# Designing a minibinder for a Sphingobacterium MmpS family transport accessory protein

Target: MKNLRNLSLILLSLTFTLSSCSKDDEPTPGSETKEVQYKIIGSTGVNISTIVYYDGDTPVSKTGNFGSEWTSEAKISTKTPMISANGMGPNDNSTLKAQIIVDGKVVKESAASTGKILQTNVSLF

Starting binder: SRKRRRKKIIKAIKQQFQQMFQEEYKEVFKKIFKIKKKILKENGEEPTEEIKKLLQKYIQKTIQKPQKKQKKIYKKMLKIIEKIEKR

Predicted complex (target, then binder):
């Protein structure tokens, strides 16, 4: 189970191969800015307590008692859409998942984590 | 009262653990941002699907270790709170 080294070699190999392509003066911008909304969804009785997400290039964090569902402001501008959240549920069947929403549609959703101690994350980059 | 004092202590413990968790996640997010920025700068304006998949795997691996650590710390916090509630 030594997959860390293979992943590093693949990343290095891809970087080496791709850097031989040179063209006109336009440096590659990397990724485009997206307008997103984040949503965290827990099952009944879950309390979401910690949320961290990108707004622009900067992580923003919140702590508190957000209940079983939390939604960010409608349009967050970022090149790095990503959110992580923690919560606690009343039983082993409690769930927590995260969504990234673009133009009112869910474009990425995490697999639901399960248990009394809940953690989720999702990224679109 | 004793009951109200106990509730204040438990609330303070929970808030301290939540603060520690958010600060660790912010540092992990800063690390992930730097890795993404470097990979995209070195590999062009539109990464291939293979590069996107590798970046996603790298992100998940980078966040997985602190998530496992935090789950263990949460379990310890719950034991501390249980001891306080029994006193």
């Amino acid at each position: 189970m030594k997959n860390l080294r293979n992943l590093s070699l693949i990343l290095l190999s891809l970087t080496f191969t791709l850097s031989s392509c040179s063209k006109d003066d336009e440096p590659t911008p990397g990724s485009e800015t997206k307008e997103v909304q984040y949503k965290i969804i827990g099952s009944t009785g879950v309390n979401i307590s910690t949320i961290v997400y990108y707004d622009g290039d900067t992580p923003v964090s919140k702590t508190g008692n957000f209940g079983s569902e939390w939604t960010s402001e409608a349009k967050i501008s970022t090149k790095t859409p990503m959110i992580s959240a923690n919560g606690m549920g009343p039983n082993d069947n409690s769930t927590l998942k995260a969504q990234i929403i673009v133009d009112g549609k869910v474009v990425k959703e995490s697999a639901a984590s399960t248990g009394k101690i809940l953690q989720t994350n999702v990224s679109l980059f | 009262s004793r009951k109200r004092r106990r509730k204040k202590i438990i609330k303070a413990i929970k808030q301290q653990f939540q603060q520690m968790f958010q600060e660790e996640y912010k540092e992990v997010f800063k690390k992930i941002f730097k890795i993404k920025k470097k990979i995209l700068k070195e590999n062009g304006e539109e990464p291939t699907e293979e590069i996107k998949k590798l970046l996603q795997k790298y992100i998940q691996k980078t966040i997985q270790k602190p998530q496992k650590k935090q789950k263990k710390i949460y379990k310890k916090m719950l034991k501390i709170i249980e001891k306080i509630e029994k006193r």

Every structure and every change in binding described here is computed, with none measured.

## Q to Y at position 18, E to R at position 50

Q: Binder Q18, in helix 1, rests against target S49 and T63, while E50, in helix 2, has no steady partner. How do tyrosine and arginine compare?

A: The predicted gain is large, and this candidate becomes the template, the best design so far and the base for further replacements. Y18 keeps the same partners, perhaps covering them better with its ring, and R50 reaches target M1. Either could be responsible.

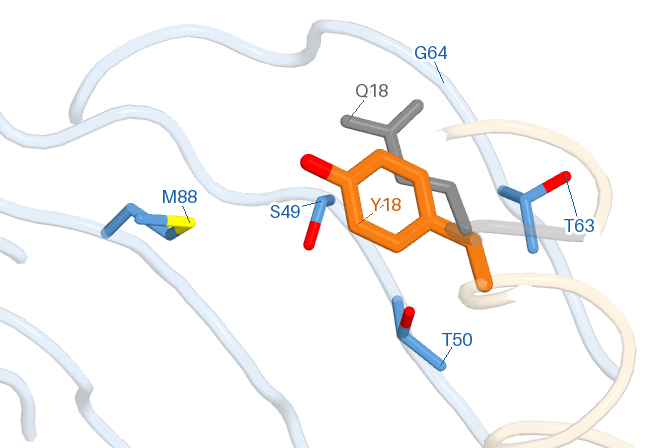
Q to Y at position 18 near target S49 and T63, with the old side chain gray, the new one orange and target residues blue. Only one of the repeated predictions is pictured each time, with dashes for its possible hydrogen bonds; only those that persist from model to model count as bonds in the text.

## Y to V at position 25, I to E at position 32

Q: In helix 1, Y25 lies on target V52, S84 and N86, hydrogen-bonding to N86, and I32 touches target M82 and F125. What follows from valine and glutamate here?

A: The candidate is far inferior by the score and is dropped. No reliable bound arrangement emerges. Valine may be too short, and a charge probably suits the greasy M82 and F125 patch poorly.

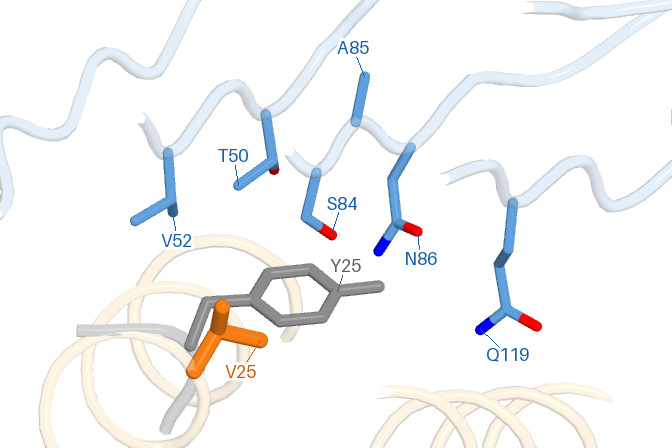
Y to V at position 25, with target V52, S84 and N86.

## Q to R at position 22, Q to L at position 56

Q: Q22 in helix 1 hydrogen-bonds to target S61 and touches T63. Q56 in helix 2 hydrogen-bonds to target S123 and the F125 backbone. How do arginine and leucine fare?

A: Predicted binding is much weaker, so the template stays. R22 keeps the S61 bond and adds target T50 and K62, placing like charges close together. L56 touches F125 but cannot form glutamine's side-chain hydrogen bonds. Either change could be costly.

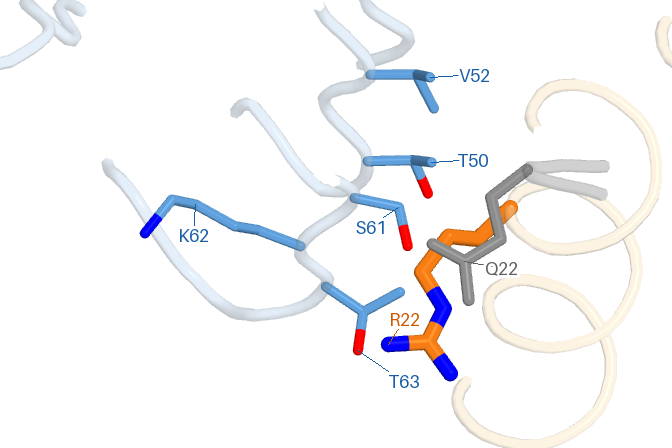
Q to R at position 22, with target T50, S61, K62 and T63.

## F to N at position 29, E to D at position 45, L to E at position 55, Q to T at position 70

Q: F29 in helix 1 nestles among target V52, Y53, Y54, P59, M82, I83 and S84. Loop residue E45 has no steady partner. In helix 2, L55 touches target F125, and Q70 hydrogen-bonds to target N86 and Q119. What do these replacements do?

A: They bring a large predicted loss and are discarded. The binder docks differently: N29 sits by target N86 and L118, T70 grazes Y54, and D45 and E55 hold nothing steadily. Losing the F29 ring is a plausible cause, though it is not tested alone.

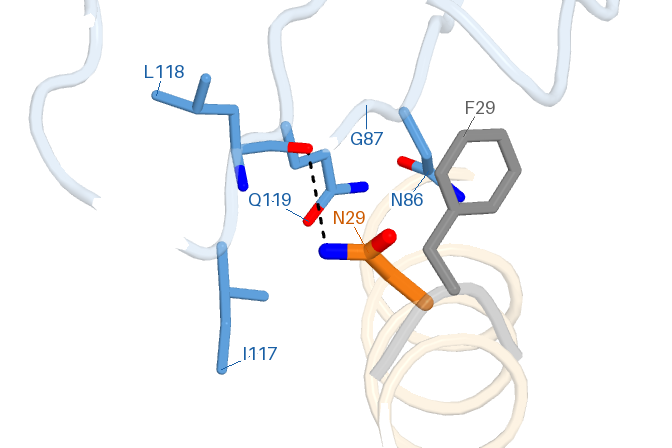
F to N at position 29 near target N86 and L118, with the old binder laid onto the new pose.

## Y to H at position 74, L to I at position 78

Q: Both helix 2 residues touch target M88 and I117, and Y74 also meets N86 and hydrogen-bonds to S49. How do histidine and isoleucine compare?

A: The candidate underperforms badly in silico and is set aside. Both new residues still touch M88 and I117, but H74 loses S49 and N86. Polar histidine or branched isoleucine may fit this hydrophobic patch less well.

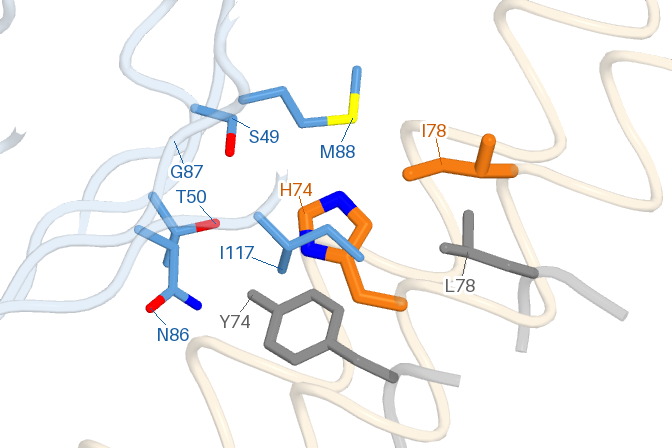
Y to H at position 74 and L to I at position 78, with target S49, M88 and I117.

## E to G at position 45, Q to E at position 56

Q: E45 has no steady target contact, and Q56 bonds to target S123 and F125. What happens with glycine and glutamate?

A: The pair is expected to help, and forms the new template. The binder shifts, G45 brushes target P29 and G30, and binder K52 reaches F125. E56 makes a salt bridge with target K108, a likely contributor that leucine could not supply.

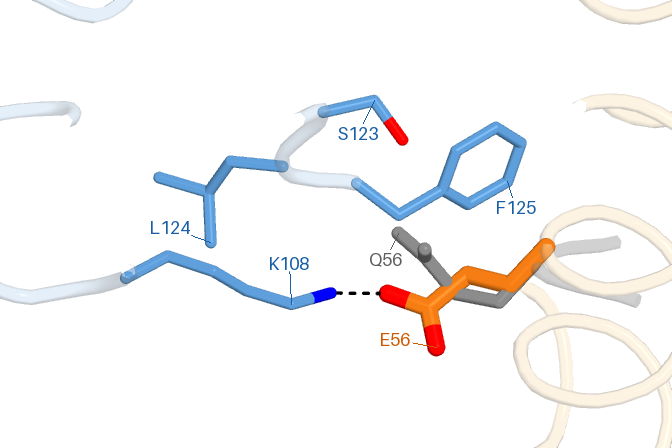
Q to E at position 56, with target K108, S123 and F125.

## L to A at position 54, M to Y at position 77

Q: In helix 2, L54 touches target I10 and M77 touches target M88. What comes of alanine and tyrosine?

A: Predicted binding is weaker, and neither is kept. A54 meets target L7 instead, Y77 has no steady partner, and binder Y18 and Y25 lose some packing. Flexible methionine may reach M88 more easily than a rigid ring.

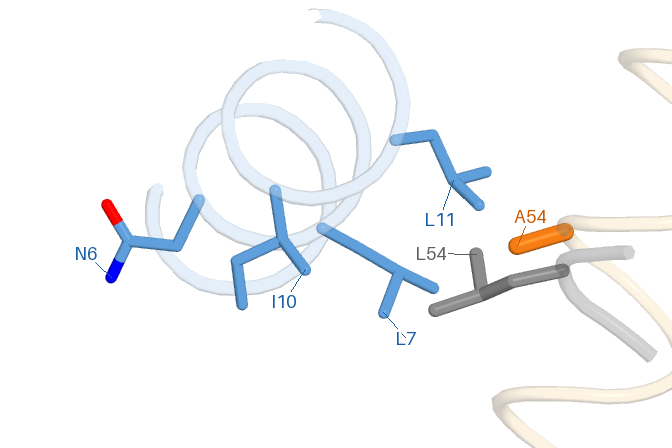
L to A at position 54, with target L7 and I10.

## Y to T at position 25, K to M at position 36, E to D at position 56, M to Y at position 77

Q: Y25 covers target T50, V52, S84 and N86. K36, in helix 1, touches target T80 and F125 and bonds to the K79 backbone. E56 pairs with target K108, and M77 meets M88. How does this combination fare?

A: It is far inferior by the score, so the template stands. The binder has no dependable placement. Shorter side chains at 25 and 56 may miss their partners, but the causes cannot be separated.

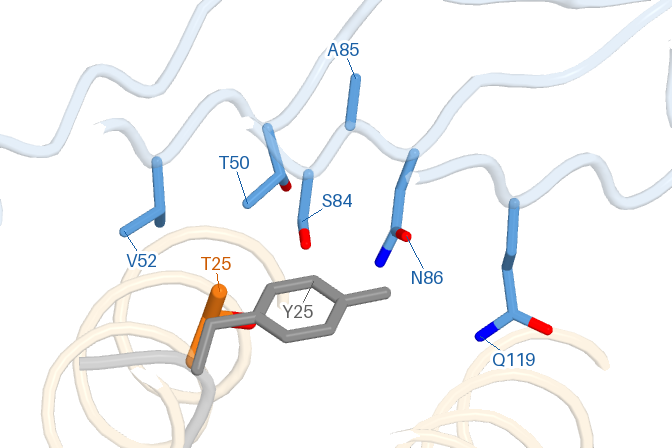
Y to T at position 25, laid onto the earlier design's pose, with target V52, S84 and N86.

## K to R at position 52, Q to I at position 67

Q: In helix 2, K52 touches target F125, and Q67 lies against target Q119 with a backbone hydrogen bond. What do arginine and isoleucine change?

A: They are expected to hurt greatly and are dropped. R52 bonds to the F125 backbone, while I67 touches Q119 without the hydrogen bond. Binder Y25 also loses target T50 and N86, suggesting a disturbance that spreads to helix 1.

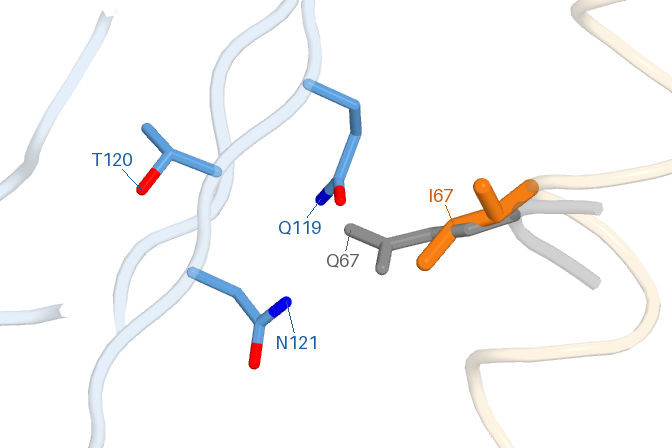
Q to I at position 67, with target Q119, T120 and N121.

## K to M at position 41, Q to H at position 70

Q: K41 in helix 1 touches target C21 and bonds to the K23 backbone. Q70 hydrogen-bonds to target N86. How do methionine and histidine perform?

A: A large predicted loss leaves the template in place. The binder shifts, M41 has no steady partner, and H70 only skims target Q119. Both positions 70 and 25 lose their bonds to N86, so glutamine may help organize this polar patch.

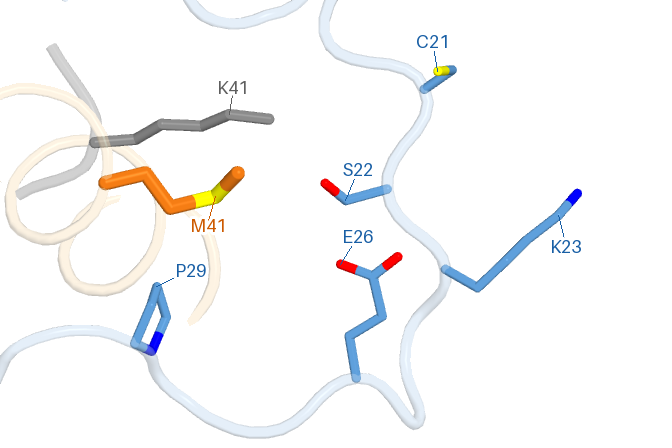
K to M at position 41, with target C21 and K23.

## F to G at position 29, L to I at position 40

Q: F29 sits amid target V52, Y54, P59 and M82, while L40, later in helix 1, touches target T28 and S31. What is the effect of glycine and isoleucine?

A: Predicted binding is far weaker, and both are discarded. The modelled complex is unreliable. Glycine probably leaves the F29 site empty and may also loosen the helix.

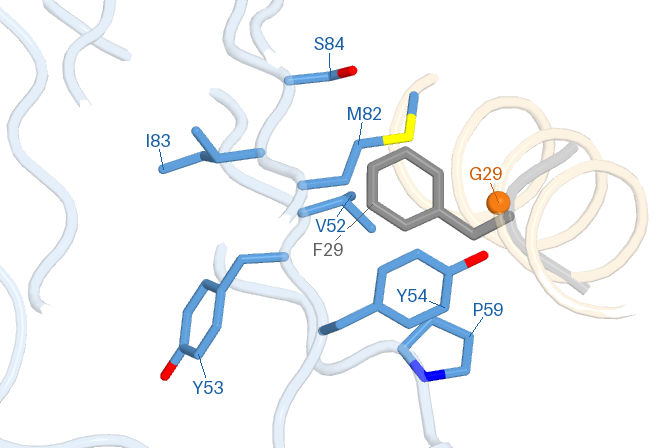
F to G at position 29, laid onto the earlier design's pose, with target V52, Y54, P59 and M82.

## K to E at position 41, E to D at position 42

Q: K41 contacts target C21 and K23, and neighboring E42 touches target T17. What do glutamate and aspartate do?

A: The score is about level, and the template stays. E41 has no steady partner, and D42 touches target T15. The K41 contacts seem dispensable, which points toward position 70 in the earlier loss with M41 and H70.

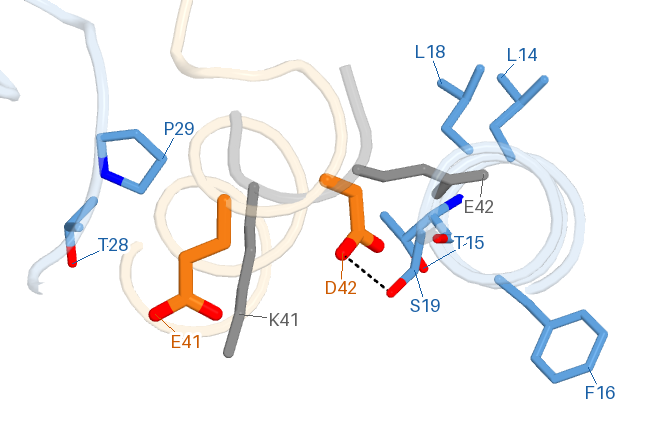
K to E at position 41 and E to D at position 42, with target T15, L18 and P29.

## Q to A at position 22, Y to M at position 74

Q: Q22 bonds to target S61 and touches T63. Y74 bonds to target S49 and N86 and lies on M88 and I117. How do alanine and methionine compare?

A: This candidate outperforms the template in silico and replaces it. A22 makes only glancing contact, and M74 packs against target N86, I117 and Q119. Binder Y18 gains M88, and Q15 bonds to T63. The old hydrogen bonds appear unnecessary, and slimmer side chains may let neighbors settle better.

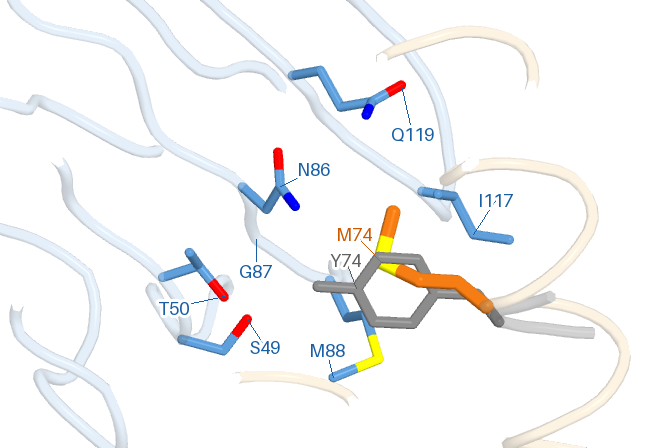
Y to M at position 74, with target N86, I117 and Q119.

## Q to E at position 15, E to L at position 42

Q: In helix 1, Q15 hydrogen-bonds to target T63, and E42 touches target L18. What happens with glutamate and leucine?

A: Predicted binding hardly changes, so neither is adopted. E15 keeps the T63 bond, presumably because glutamate also accepts hydrogen bonds. L42 has no steady partner.

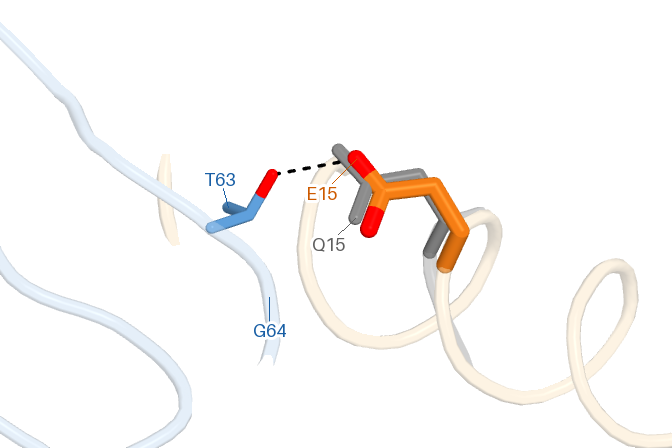
Q to E at position 15, with target T63 and G64.

## K to Y at position 36, E to I at position 46, P to M at position 47, K to R at position 71

Q: K36 bonds to target T80 and L124 and touches F125. In the loop, E46 grazes target T28 and G30, and P47 has no steady partner. K71 in helix 2 touches target I117. How does this set fare?

A: It is superior by the score and becomes the template. Y36 packs against T80 and F125, I46 brushes T28 and P29, M47 makes a backbone hydrogen bond with T28, and R71 adds a bond to Q119. A ring may suit F125, but the credit cannot be divided.

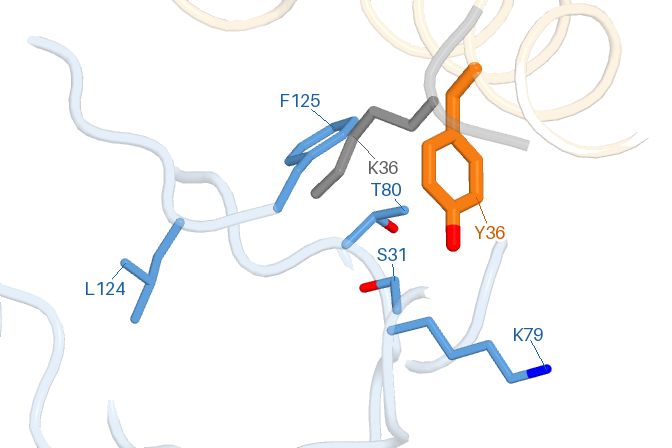
K to Y at position 36, with target T80, L124 and F125.

## I to A at position 59, R to K at position 71

Q: I59 in helix 2 touches target M82, S123 and F125. R71 meets target I117 and bonds to Q119. What do alanine and lysine change?

A: The candidate roughly ties in silico, and the template is retained. A59 still reaches M82 and F125, while K71 keeps only I117. New contacts from binder K52 and E56 may compensate, and the arginine bond looks optional.

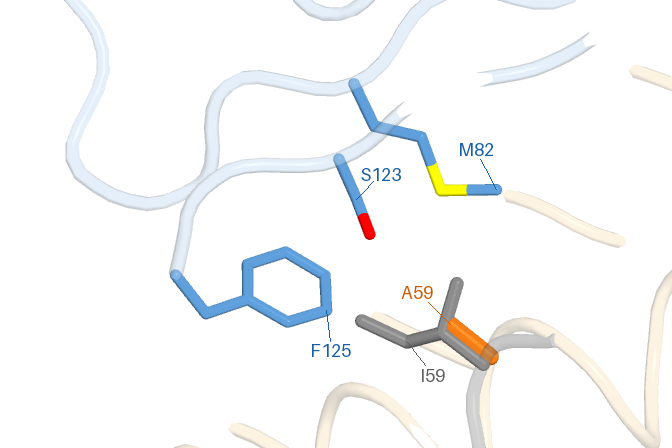
I to A at position 59, with target M82, S123 and F125.

## F to Y at position 29, K to F at position 30, M to L at position 47, E to H at position 49

Q: F29 occupies its site by target Y54 and M82, K30 touches target P59, and M47 bonds to target T28. E49 in helix 2 has no steady partner. What follows from these replacements?

A: The predicted loss is large, and none is kept. No trustworthy docking results. Even an added hydroxyl may not fit at position 29, although the other replacements could be responsible.

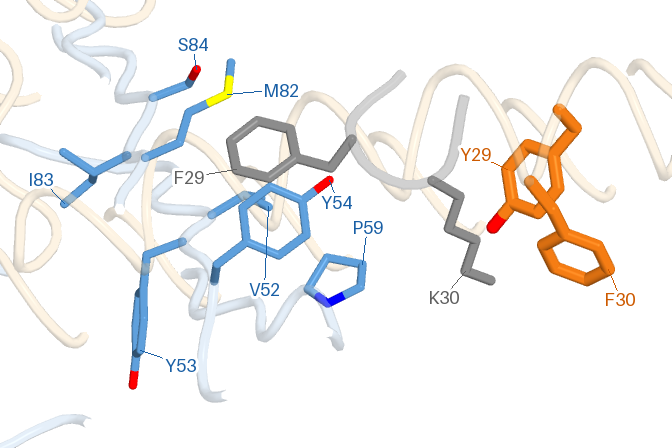
F to Y at position 29 and K to F at position 30, laid onto the earlier design's pose, with target Y54, P59 and M82.

## Y to L at position 25, F to H at position 33

Q: Y25 covers target T50, V52 and S84 and bonds to N86 and Q119. F33 in helix 1 touches target Y54, D57 and T80. How do leucine and histidine fare?

A: Predicted binding is about the same, and the template stays. L25 keeps only V52, but H33 hydrogen-bonds to D57, and binder Q67 gains bonds to target S84 and N121. These may offset the loss, and leucine may supply reach that valine and threonine lack.

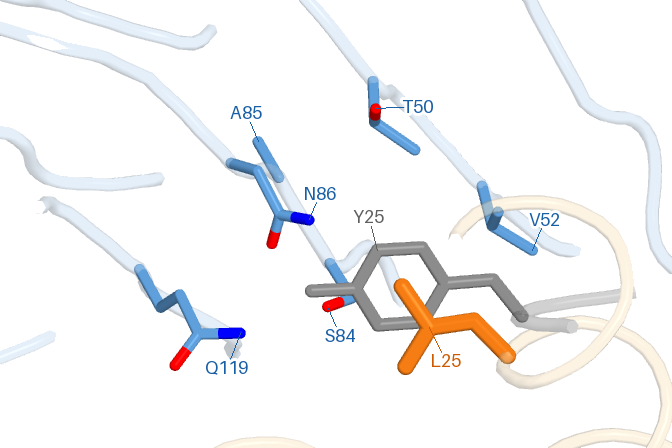
Y to L at position 25, with target V52, S84, N86 and Q119.

## What this target wants from a binder

The best design is the template formed by the replacements at positions 36, 46, 47 and 71. It is far superior to the start by the score, with a confidently predicted interface.

Final binder: SRKRRRKKIIKAIKQQFYQMFAEEYKEVFKKIFKIYKKILKENGGIMTERIKKLLEKYIQKTIQKPQKKQRKIMKKMLKIIEKIEKR

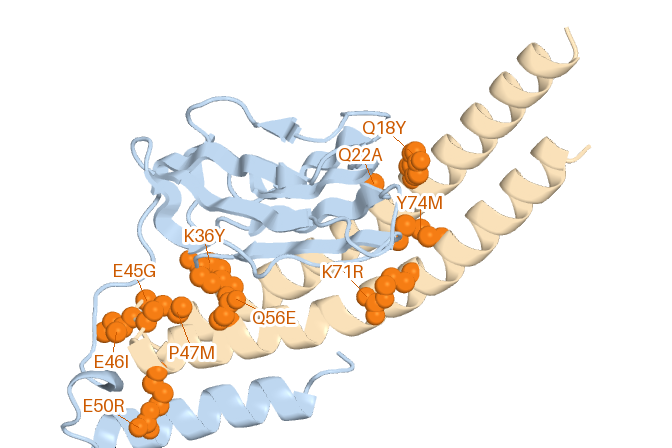
The final complex, with the target pale blue, the binder pale orange and side chains that differ from the start as orange spheres.

Replacements always come in groups, so each preference is an inference. In helix 1, the predictions favor F29 amid target V52, Y54, P59 and M82, Y18 over target S49 and T63, and tyrosine or leucine at 25. They also favor a small residue at 22, and hydrophobic I32 and Y36 by target F125. Position 33 appears to accept phenylalanine or histidine.

In helix 2, they favor E56 opposite target K108, and glutamines at 67 and 70 by target Q119 and N86. Flexible, nonpolar M74, M77 and L78 suit the patch around target M88 and I117. Positions 15, 41, 42, 59 and 71 seem more forgiving.

The predictions argue against replacing F29, placing short branched residues at 25, or introducing charge into the M82 and F125 patch. Arginine at 22, leucine or aspartate at 56, histidine at 70 or 74, and tyrosine at 77 appear only in candidates with weaker predicted binding.